A tryptophan on a β-strand marks this site on the polyhydroxyalkanoic acid system protein of Gammaproteobacteria. Two arginines lie along the same strand, so an antibody Fv meets aromatic surface, positive charge and backbone hydrogen-bonding groups close together. All structures and binding effects described here are computed predictions, not measurements.

Target: MFLATINIQRSHQLPLDEIKQKAEQLAQNLTQRIGGRYRWQGDTVHYTYTGVKARIDCGESDILIDINLSFLASVFRGTIEEEVRETLDKHLT

Starting Fv: VH: QVQLQQSGTELKKPGASVKISCKATGYSVYDNFMEWIKQRPGHGLEWIGEILPSFDYTNYNENFKGKATFTANTSSNTVYMQLSSLTSEDSAVYYCARLRLEEIHLYWGQGTLVTVSA VL: DIVMTQSQKFMSTSVGDRVSVTCKASQNINSLLAWYQEKPGQSPKTLIYSASNRVSGVPDRFTGSASGTDFTLTITNVQSEDLAEYFCQQLYSYPLTFGGGTKLEIK

In silico complex, binder last:
């Protein structure tokens, strides 16, 4: 079995501290919907759950989201992608 | 039942290296973080870093970069920490601890005493 | 780095009493804090995670609470077996730092 990858990039015009607030909200929403935990490192959030590892890089003009899924966690692909895109659409358009 | 069994006490000379093992039973190390923690009398607890074998992921406290290296052997369900270039400041009890991805709390090994003396 | 401060290094109490161990974070940690108990000659055990959630099997006389960056472990009806050192740890931001510890003595 093999890993699936989700890569999402969006531009934004928010101050860095505001995009970080949105990134934290995204990580919290993922935790609430499917479980797991998140940790900050600089301007990056690391989210993990069984078979899921996501990285949310907050930049001054963009946000980069890289999600790696094990084959067993692929059932969460739709939910994770939906939450990420909904959160980004809500806060970055 | 979950158990973490660490390797035994180590007596080392300055400049040597040591490799501490942490063998897990009752769960797989593959999809769980293993935390490493240093305890010196009078200096409290320091987080050394963590390893998640499934994603080949490590994160080290900046104070231990170059000092500590984590590896795993998933076929033996064992995680290792190597400490290099030992000094007297490395004399401590070292713990491995499991951090479940689904729960946010540690389960601790029994500790490994490392003593560094000339 | 987030500094976790346990201002009381030692505390003394009697069986049956109520005691509170405090921990202050140097910044917001979104209540991502654990409490550990280290009894003499034993490795640490987790009592509380996420500031207020008791680990299964921990007696209900142990309670965790938070107000902003101030965190409290409260032990009611203290028992002689509660003789231990108590540590907090934040799990919000790397590095995952610990408080300095509080040694609880039972008279």
């Amino acid at each position: 079995m093999f890993l699936a990858t989700i890569n999402i990039q969006r531009s934004h015009q928010l101050p860095l501290d505001e995009i970080k607030q949105k990134a934290e909200q995204l990580a919290q929403n993922l935790t609430q919907r499917i479980g797991g935990r998140y940790r900050w490192q600089g301007d990056t959030v690391h989210y993990t759950y069984t078979g899921v590892k996501a990285r949310i890089d907050c930049g001054e003009s963009d946000i980069l989201i890289d999600i790696n899924l094990s084959f067993l966690a692929s059932v969460f692909r739709g939910t994770i992608e939906e939450e990420v895109r909904e959160t980004l659409d809500k806060h970055l358009t | 039942q979950v158990q973490l069994q660490q390797s035994g006490t180590e007596l080392k000379k300055p400049g040597a290296s040591v490799k501490i093992s942490c063998k897990a039973t009752g769960y797989s190390v593959y999809d769980n973080f293993m935390e490493w923690i240093k305890q010196r009398p009078g200096h409290g607890l320091e987080w050394i870093g963590e390893i998640l074998p499934s994603f080949d992921y490590t994160n080290y406290n900046e104070n231990f970069k170059g000092k500590a290296t984590f590896t795993a052997n998933t076929s033996s369900n064992t995680v290792y920490m190597q400490l290099s270039s030992l000094t007297s400041e490395d004399s401590a009890v070292y713990y491995c601890a499991r951090l479940r991805l689904e729960e946010i709390h540690l389960y601790w090994g029994q500790g490994t005493l490392v003593t560094v003396s000339a | 780095d987030i500094v976790m401060t346990q201002s009381q290094k030692f505390m003394s109490t009697s069986v049956g009493d109520r005691v509170s161990v405090t921990c202050k974070a140097s910044q917001n940690i979104n209540s991502l804090l654990a409490w550990y108990q280290e009894k003499p000659g034993q490795s640490p055990k987790t009592l509380i995670y996420s500031a207020s959630n008791r680990v299964s099997g921990v007696p209900d006389r142990f309670t965790g609470s938070a107000s902003g960056t101030d965190f409290t472990l409260t032990i009611t009806n203290v028992q002689s077996e509660d003789l231990a050192e108590y540590f907090c740890q934040q799990l919000y931001s790397y590095p995952l730092t610990f408080g300095g510890g509080t040694k609880l003595e039972i008279k």

Numbering is sequential along each chain. At the start, light Tyr92 and Tyr94 pair their backbones with that of target Trp40. Heavy Glu50 forms a salt bridge with target Arg37, and heavy Phe55 rests on target Gly51, Val52, Lys53 and Asn68. Each mutant is built on and compared with the best design so far, the baseline.

Heavy p.Asp31Ala with heavy p.Phe55Leu is predicted to bind far worse. Asp31 only grazes target Thr50 and Gly51, whereas Phe55 lays a flat ring on the patch around target Val52. The smaller leucine may cover that patch poorly, but the mutant has no reliable modelled placement, and the mutations cannot be judged separately.

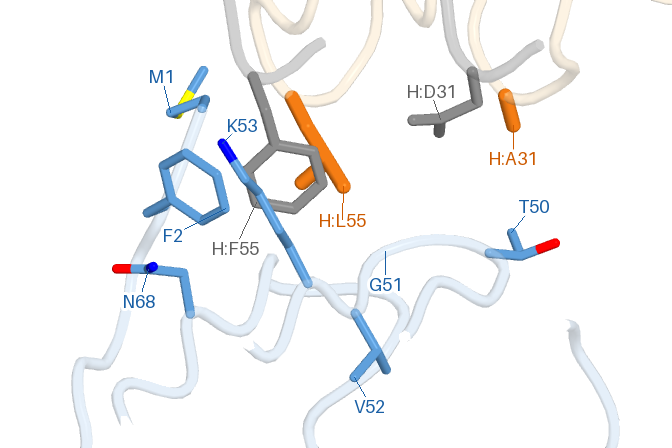
Heavy p.Asp31Ala and p.Phe55Leu near target Thr50, Val52 and Lys53, with old side chains gray, new ones orange and target residues blue. Only one of the repeated predictions is pictured each time, with dashes for its possible hydrogen bonds; the text follows the consensus of the predictions, so the two can differ.

For light p.Tyr94Trp, the predicted effect is strongly negative. The tyrosine fits against target Arg39, Gln41 and His46 while its backbone bonds to Trp40. No convincing complex emerges with tryptophan, perhaps because the larger ring cannot fit without disturbing that backbone pairing.

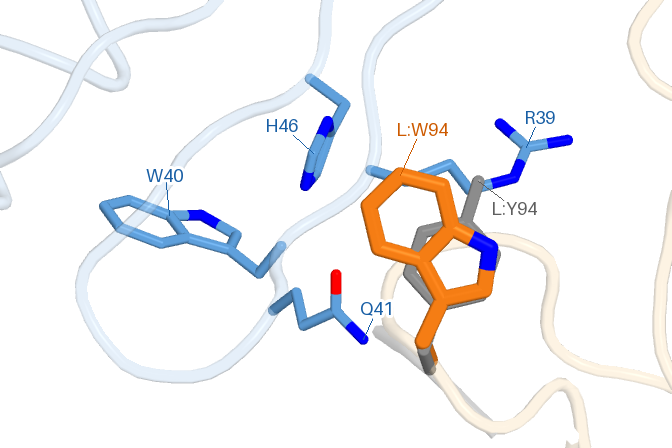
Light p.Tyr94Trp beside target Arg39, Trp40, Gln41 and His46.

Heavy p.Phe55Trp with heavy p.Arg100Gly is predicted to bind far better, and this mutant becomes the baseline. Tryptophan keeps the phenylalanine's partners and extends to target Leu3 and Leu69, plausibly burying more nonpolar surface. Heavy position 100 makes no lasting contact before or after, and heavy Leu99 eases away from target Arg37. Glycine might still help by freeing the loop or removing a positive charge that the target arginines repel, so neither mutation takes sole credit.

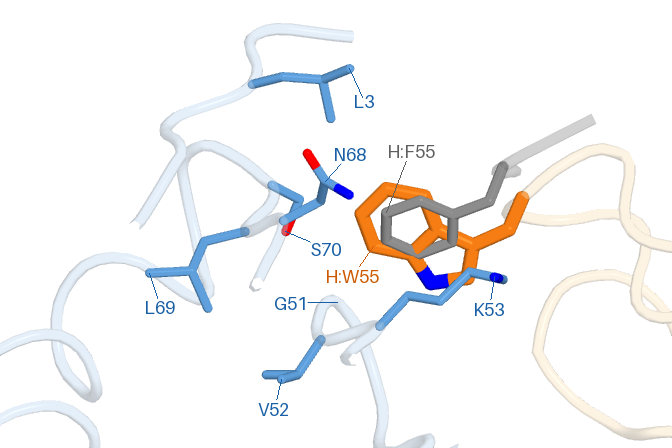
Heavy p.Phe55Trp among target Leu3, Val52, Lys53, Asn68 and Leu69.

Together, light p.Tyr92Ala and p.Ser93Trp are predicted to be strongly deleterious. Tyr92 both lies against and hydrogen-bonds to target Glu24 and Trp40, while Ser93 merely brushes Trp40. The mutant's binding geometry is uncertain; either losing the tyrosine ring or adding bulk beside the paired backbones could be responsible.

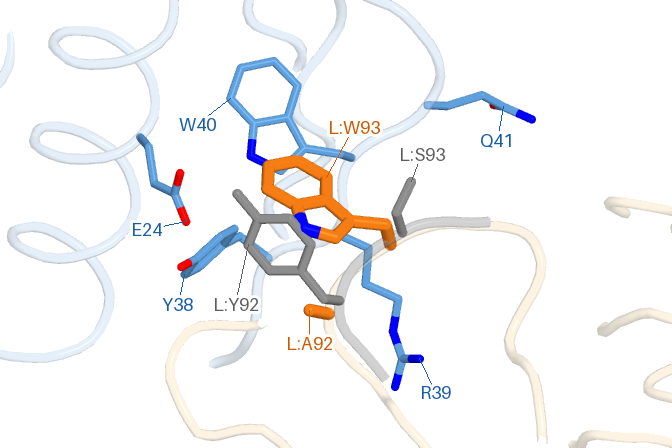
Light p.Tyr92Ala and p.Ser93Trp near target Glu24, Tyr38 and Trp40.

Light p.Tyr92Trp alone is predicted to bind far worse and yields no dependable pose. Tryptophan remains aromatic, but it is wider and lacks the hydroxyl. Tyrosine's fit against target Glu24 and Trp40 therefore seems to depend on its particular shape and hydrogen bonding.

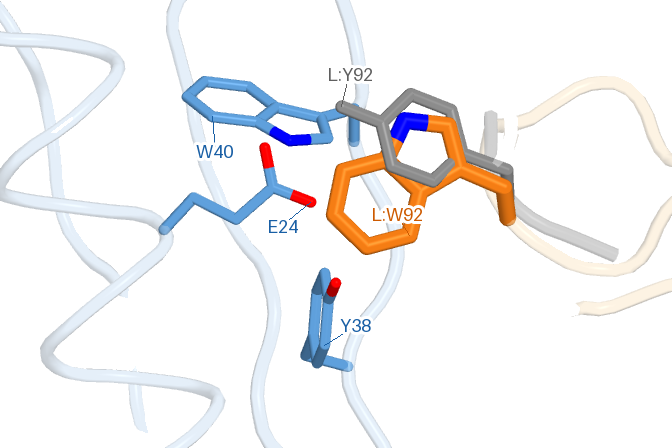
Light p.Tyr92Trp with target Glu24, Tyr38 and Trp40.

Combining heavy p.Leu52Arg with light p.Tyr94Phe has a strongly negative predicted effect. Leu52 scarcely reaches target Thr48, and in this baseline Tyr94 hydrogen-bonds to target Arg37. Phenylalanine has no hydroxyl to offer, and arginine brings positive charge toward an already basic surface. Either could matter, but the complex is too uncertain to show which.

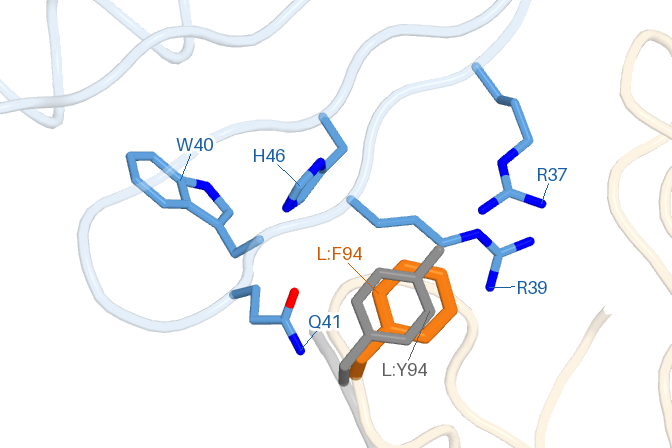
Light p.Tyr94Phe beside target Arg37, Arg39, Trp40 and Gln41.

Heavy p.Tyr30Val with heavy p.Leu52Arg is predicted to be strongly deleterious, again without a credible bound arrangement. Tyr30 has no persistent target contact to lose. Suspicion falls on placing a long, charged arginine near target Thr48, a feature shared with the preceding mutant, although that mutation is not tested alone.

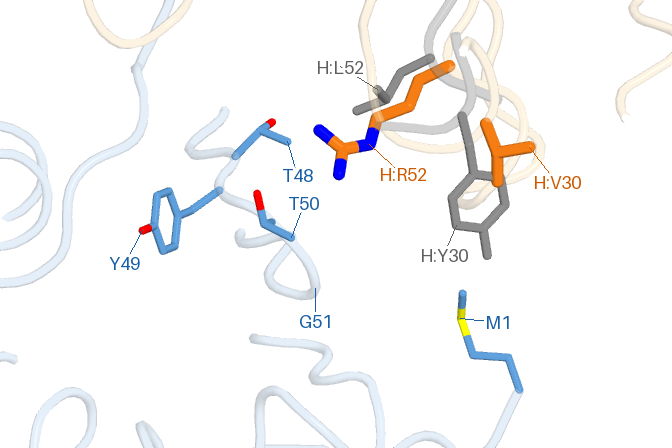
Heavy p.Tyr30Val and p.Leu52Arg near target Thr48, Tyr49 and Thr50.

With heavy p.Trp55Ile, the Fv is predicted to bind worse. Isoleucine still meets target Leu3 and Lys53 but gives up Gly51, Val52, Asn68 and Leu69, and a new contact between light Tyr94 and target His46 does not compensate. Hydrophobicity alone appears insufficient on a patch that a broad ring can span.

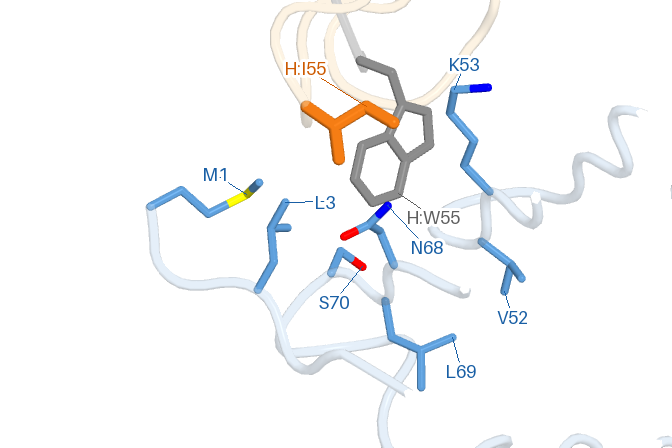
Heavy p.Trp55Ile among target Leu3, Val52, Lys53, Asn68 and Leu69.

The predicted effect of light p.Leu32Ile is negative. Leucine sits against target Tyr38, which its isomer only skims, probably because branching nearer the backbone changes the side chain's reach. Elsewhere, heavy Glu102 loses its packing against target Tyr49, although light Asn30 gains a hydrogen bond to target Glu24.

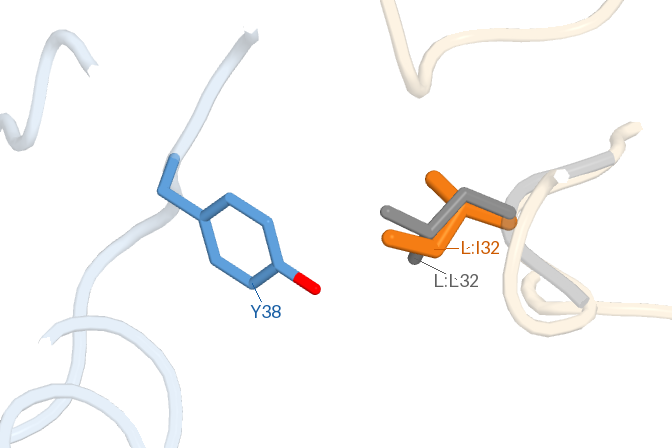
Light p.Leu32Ile next to target Tyr38.

A mutant carrying heavy p.Leu99Arg and light p.Asn30Asp is predicted to bind far worse and cannot be placed on the target with confidence. Leu99 lies at the fringe of target Arg37 and Arg39, while Asn30 hydrogen-bonds to target Tyr38 near Glu24. Each mutation may thus bring like charges together, positive in the first case and negative in the second.

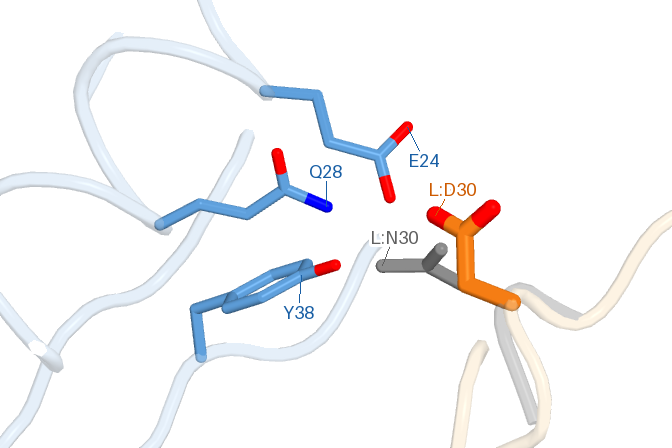
Light p.Asn30Asp near target Glu24, Gln28 and Tyr38.

Heavy p.Leu99Ser with heavy p.Ile104Val is predicted to be beneficial, and both mutations join the baseline. Serine turns leucine's marginal contact into a hydrogen bond with target Arg37, suggesting that a small polar group suits this charged neighbourhood. Heavy position 104 has no stable contact in either form, though an indirect contribution remains possible. Light Asn30 also gains a hydrogen bond to target Glu24, while heavy Tyr57 slips off target Lys53.

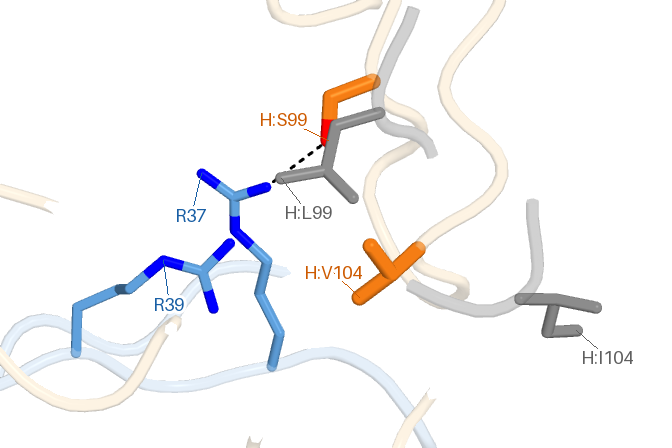
Heavy p.Leu99Ser and p.Ile104Val with target Arg37 and Arg39.

Heavy p.Glu102Asp is predicted to be neutral and is not retained. Glutamate hydrogen-bonds to target Tyr49 and lies against it, whereas the shorter aspartate only grazes Tyr49 and Gly36. The lost interaction seems to be worth little overall, as is common when water competes for a polar contact.

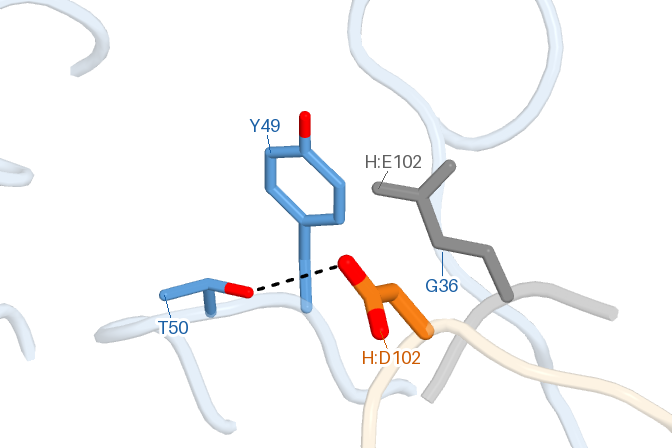
Heavy p.Glu102Asp beside target Gly36, Tyr49 and Thr50.

After heavy p.Phe33Leu, predicted binding is about the same, so the baseline keeps phenylalanine. Its ring covers target Arg37 and Thr48, while leucine hardly reaches Arg37. Packing gained elsewhere may offset the loss: heavy Trp55 meets target Leu69, heavy Tyr57 meets target Lys53, and light Tyr94 meets target His46.

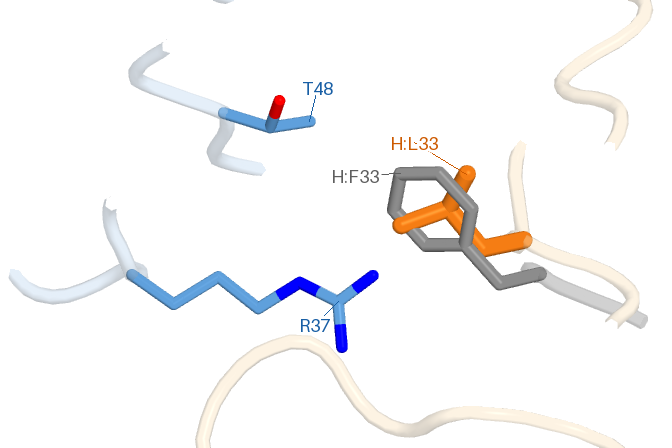
Heavy p.Phe33Leu near target Arg37 and Thr48.

Pairing heavy p.Trp55Tyr with light p.Tyr94His is predicted to be deleterious. The new tyrosine holds target Lys53 but loses Gly51, Val52 and Asn68. Histidine preserves the backbone bond to target Trp40 and the packing against Arg39, but no longer rests on Gln41. Both smaller rings cover less of the target, and either may contribute.

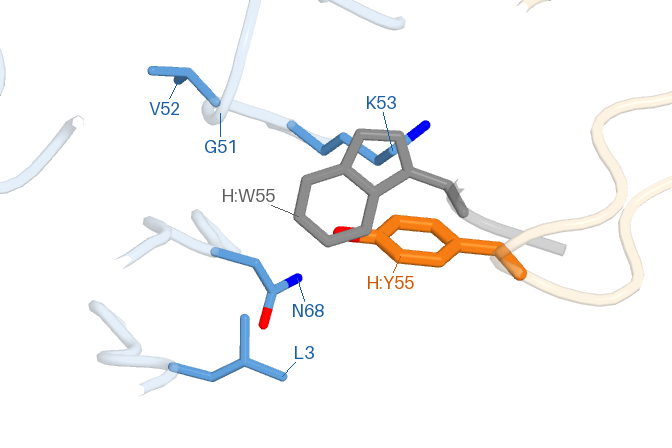
Heavy p.Trp55Tyr among target Gly51, Val52, Lys53 and Asn68.

For light p.Leu32Lys, the predicted effect is positive, and the mutation enters the baseline. Like leucine, lysine lies against target Tyr38. Its flexible hydrocarbon stem may supply the reach that isoleucine lacks, and its charge could interact favorably with the ring. The gain may also be indirect: heavy Leu101 now pairs its backbone with that of target Arg37, and heavy Trp55 and Tyr57 regain target Leu69 and Lys53, respectively.

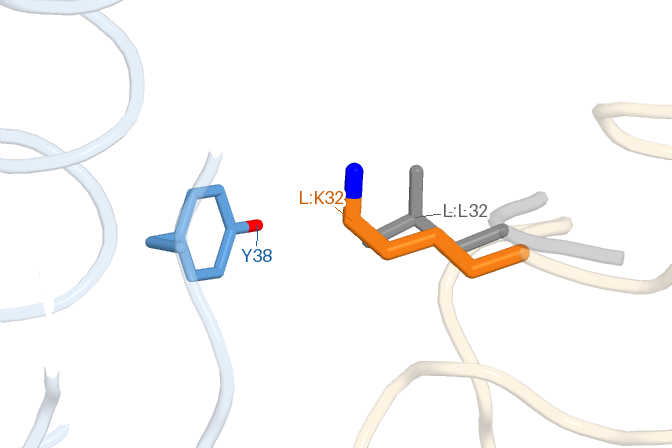
Light p.Leu32Lys next to target Tyr38.

Heavy p.Glu102Asp with light p.Val55Ala is predicted to be neutral, leaving the baseline unchanged. Aspartate again forfeits the hydrogen bond and packing with target Tyr49, and light position 55 makes no sustained contact either way. Target Arg39 also loses its salt bridge to heavy Glu50 and its packing with light Leu96. The contacts do not explain why these losses cost so little.

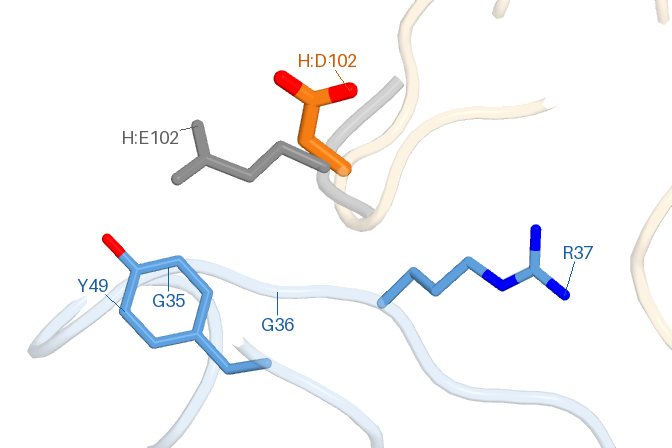
Heavy p.Glu102Asp near target Gly36, Arg37 and Tyr49.

The best design overall carries heavy p.Phe55Trp, p.Leu99Ser, p.Arg100Gly and p.Ile104Val, together with light p.Leu32Lys. It is predicted to bind far better than the starting Fv, through a confidently modelled interface.

Final Fv: VH: QVQLQQSGTELKKPGASVKISCKATGYSVYDNFMEWIKQRPGHGLEWIGEILPSWDYTNYNENFKGKATFTANTSSNTVYMQLSSLTSEDSAVYYCARSGLEEVHLYWGQGTLVTVSA VL: DIVMTQSQKFMSTSVGDRVSVTCKASQNINSKLAWYQEKPGQSPKTLIYSASNRVSGVPDRFTGSASGTDFTLTITNVQSEDLAEYFCQQLYSYPLTFGGGTKLEIK

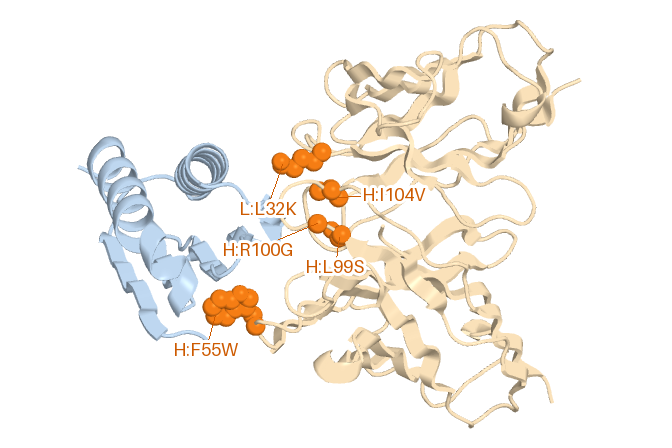
The whole final complex, with the target pale blue, the binder pale orange and side chains that differ from the start as orange spheres.

The predictions favor a binder that grips the target strand from Arg37 to Gln41 by both backbone and side chains. Light Tyr92 and Tyr94 pair with target Trp40, and heavy Leu101 with target Arg37. Tyrosine is the preferred residue among those tried at both light positions, where tryptophan is best avoided. Around target Arg37 and Arg39, the favored arrangement is acidic or polar: heavy Glu35 and Glu50 supply salt bridges, while heavy Ser99 and the backbone of heavy Gly100 supply hydrogen bonds. Beside target Tyr38, it has a neutral, hydrogen-bonding asparagine at light 30 and a long side chain at light 32, preferably lysine and not the β-branched isoleucine.

On the patch formed by target Gly51 to Lys53, Asn68 and Leu69, the predictions favor the broad ring of tryptophan at heavy 55 over smaller side chains. Heavy 33 and 102 are more forgiving, tolerating leucine and aspartate, respectively. Arginine at heavy 52 or 99 and aspartate at light 30 look unfavorable, although that warning rests only on paired mutations.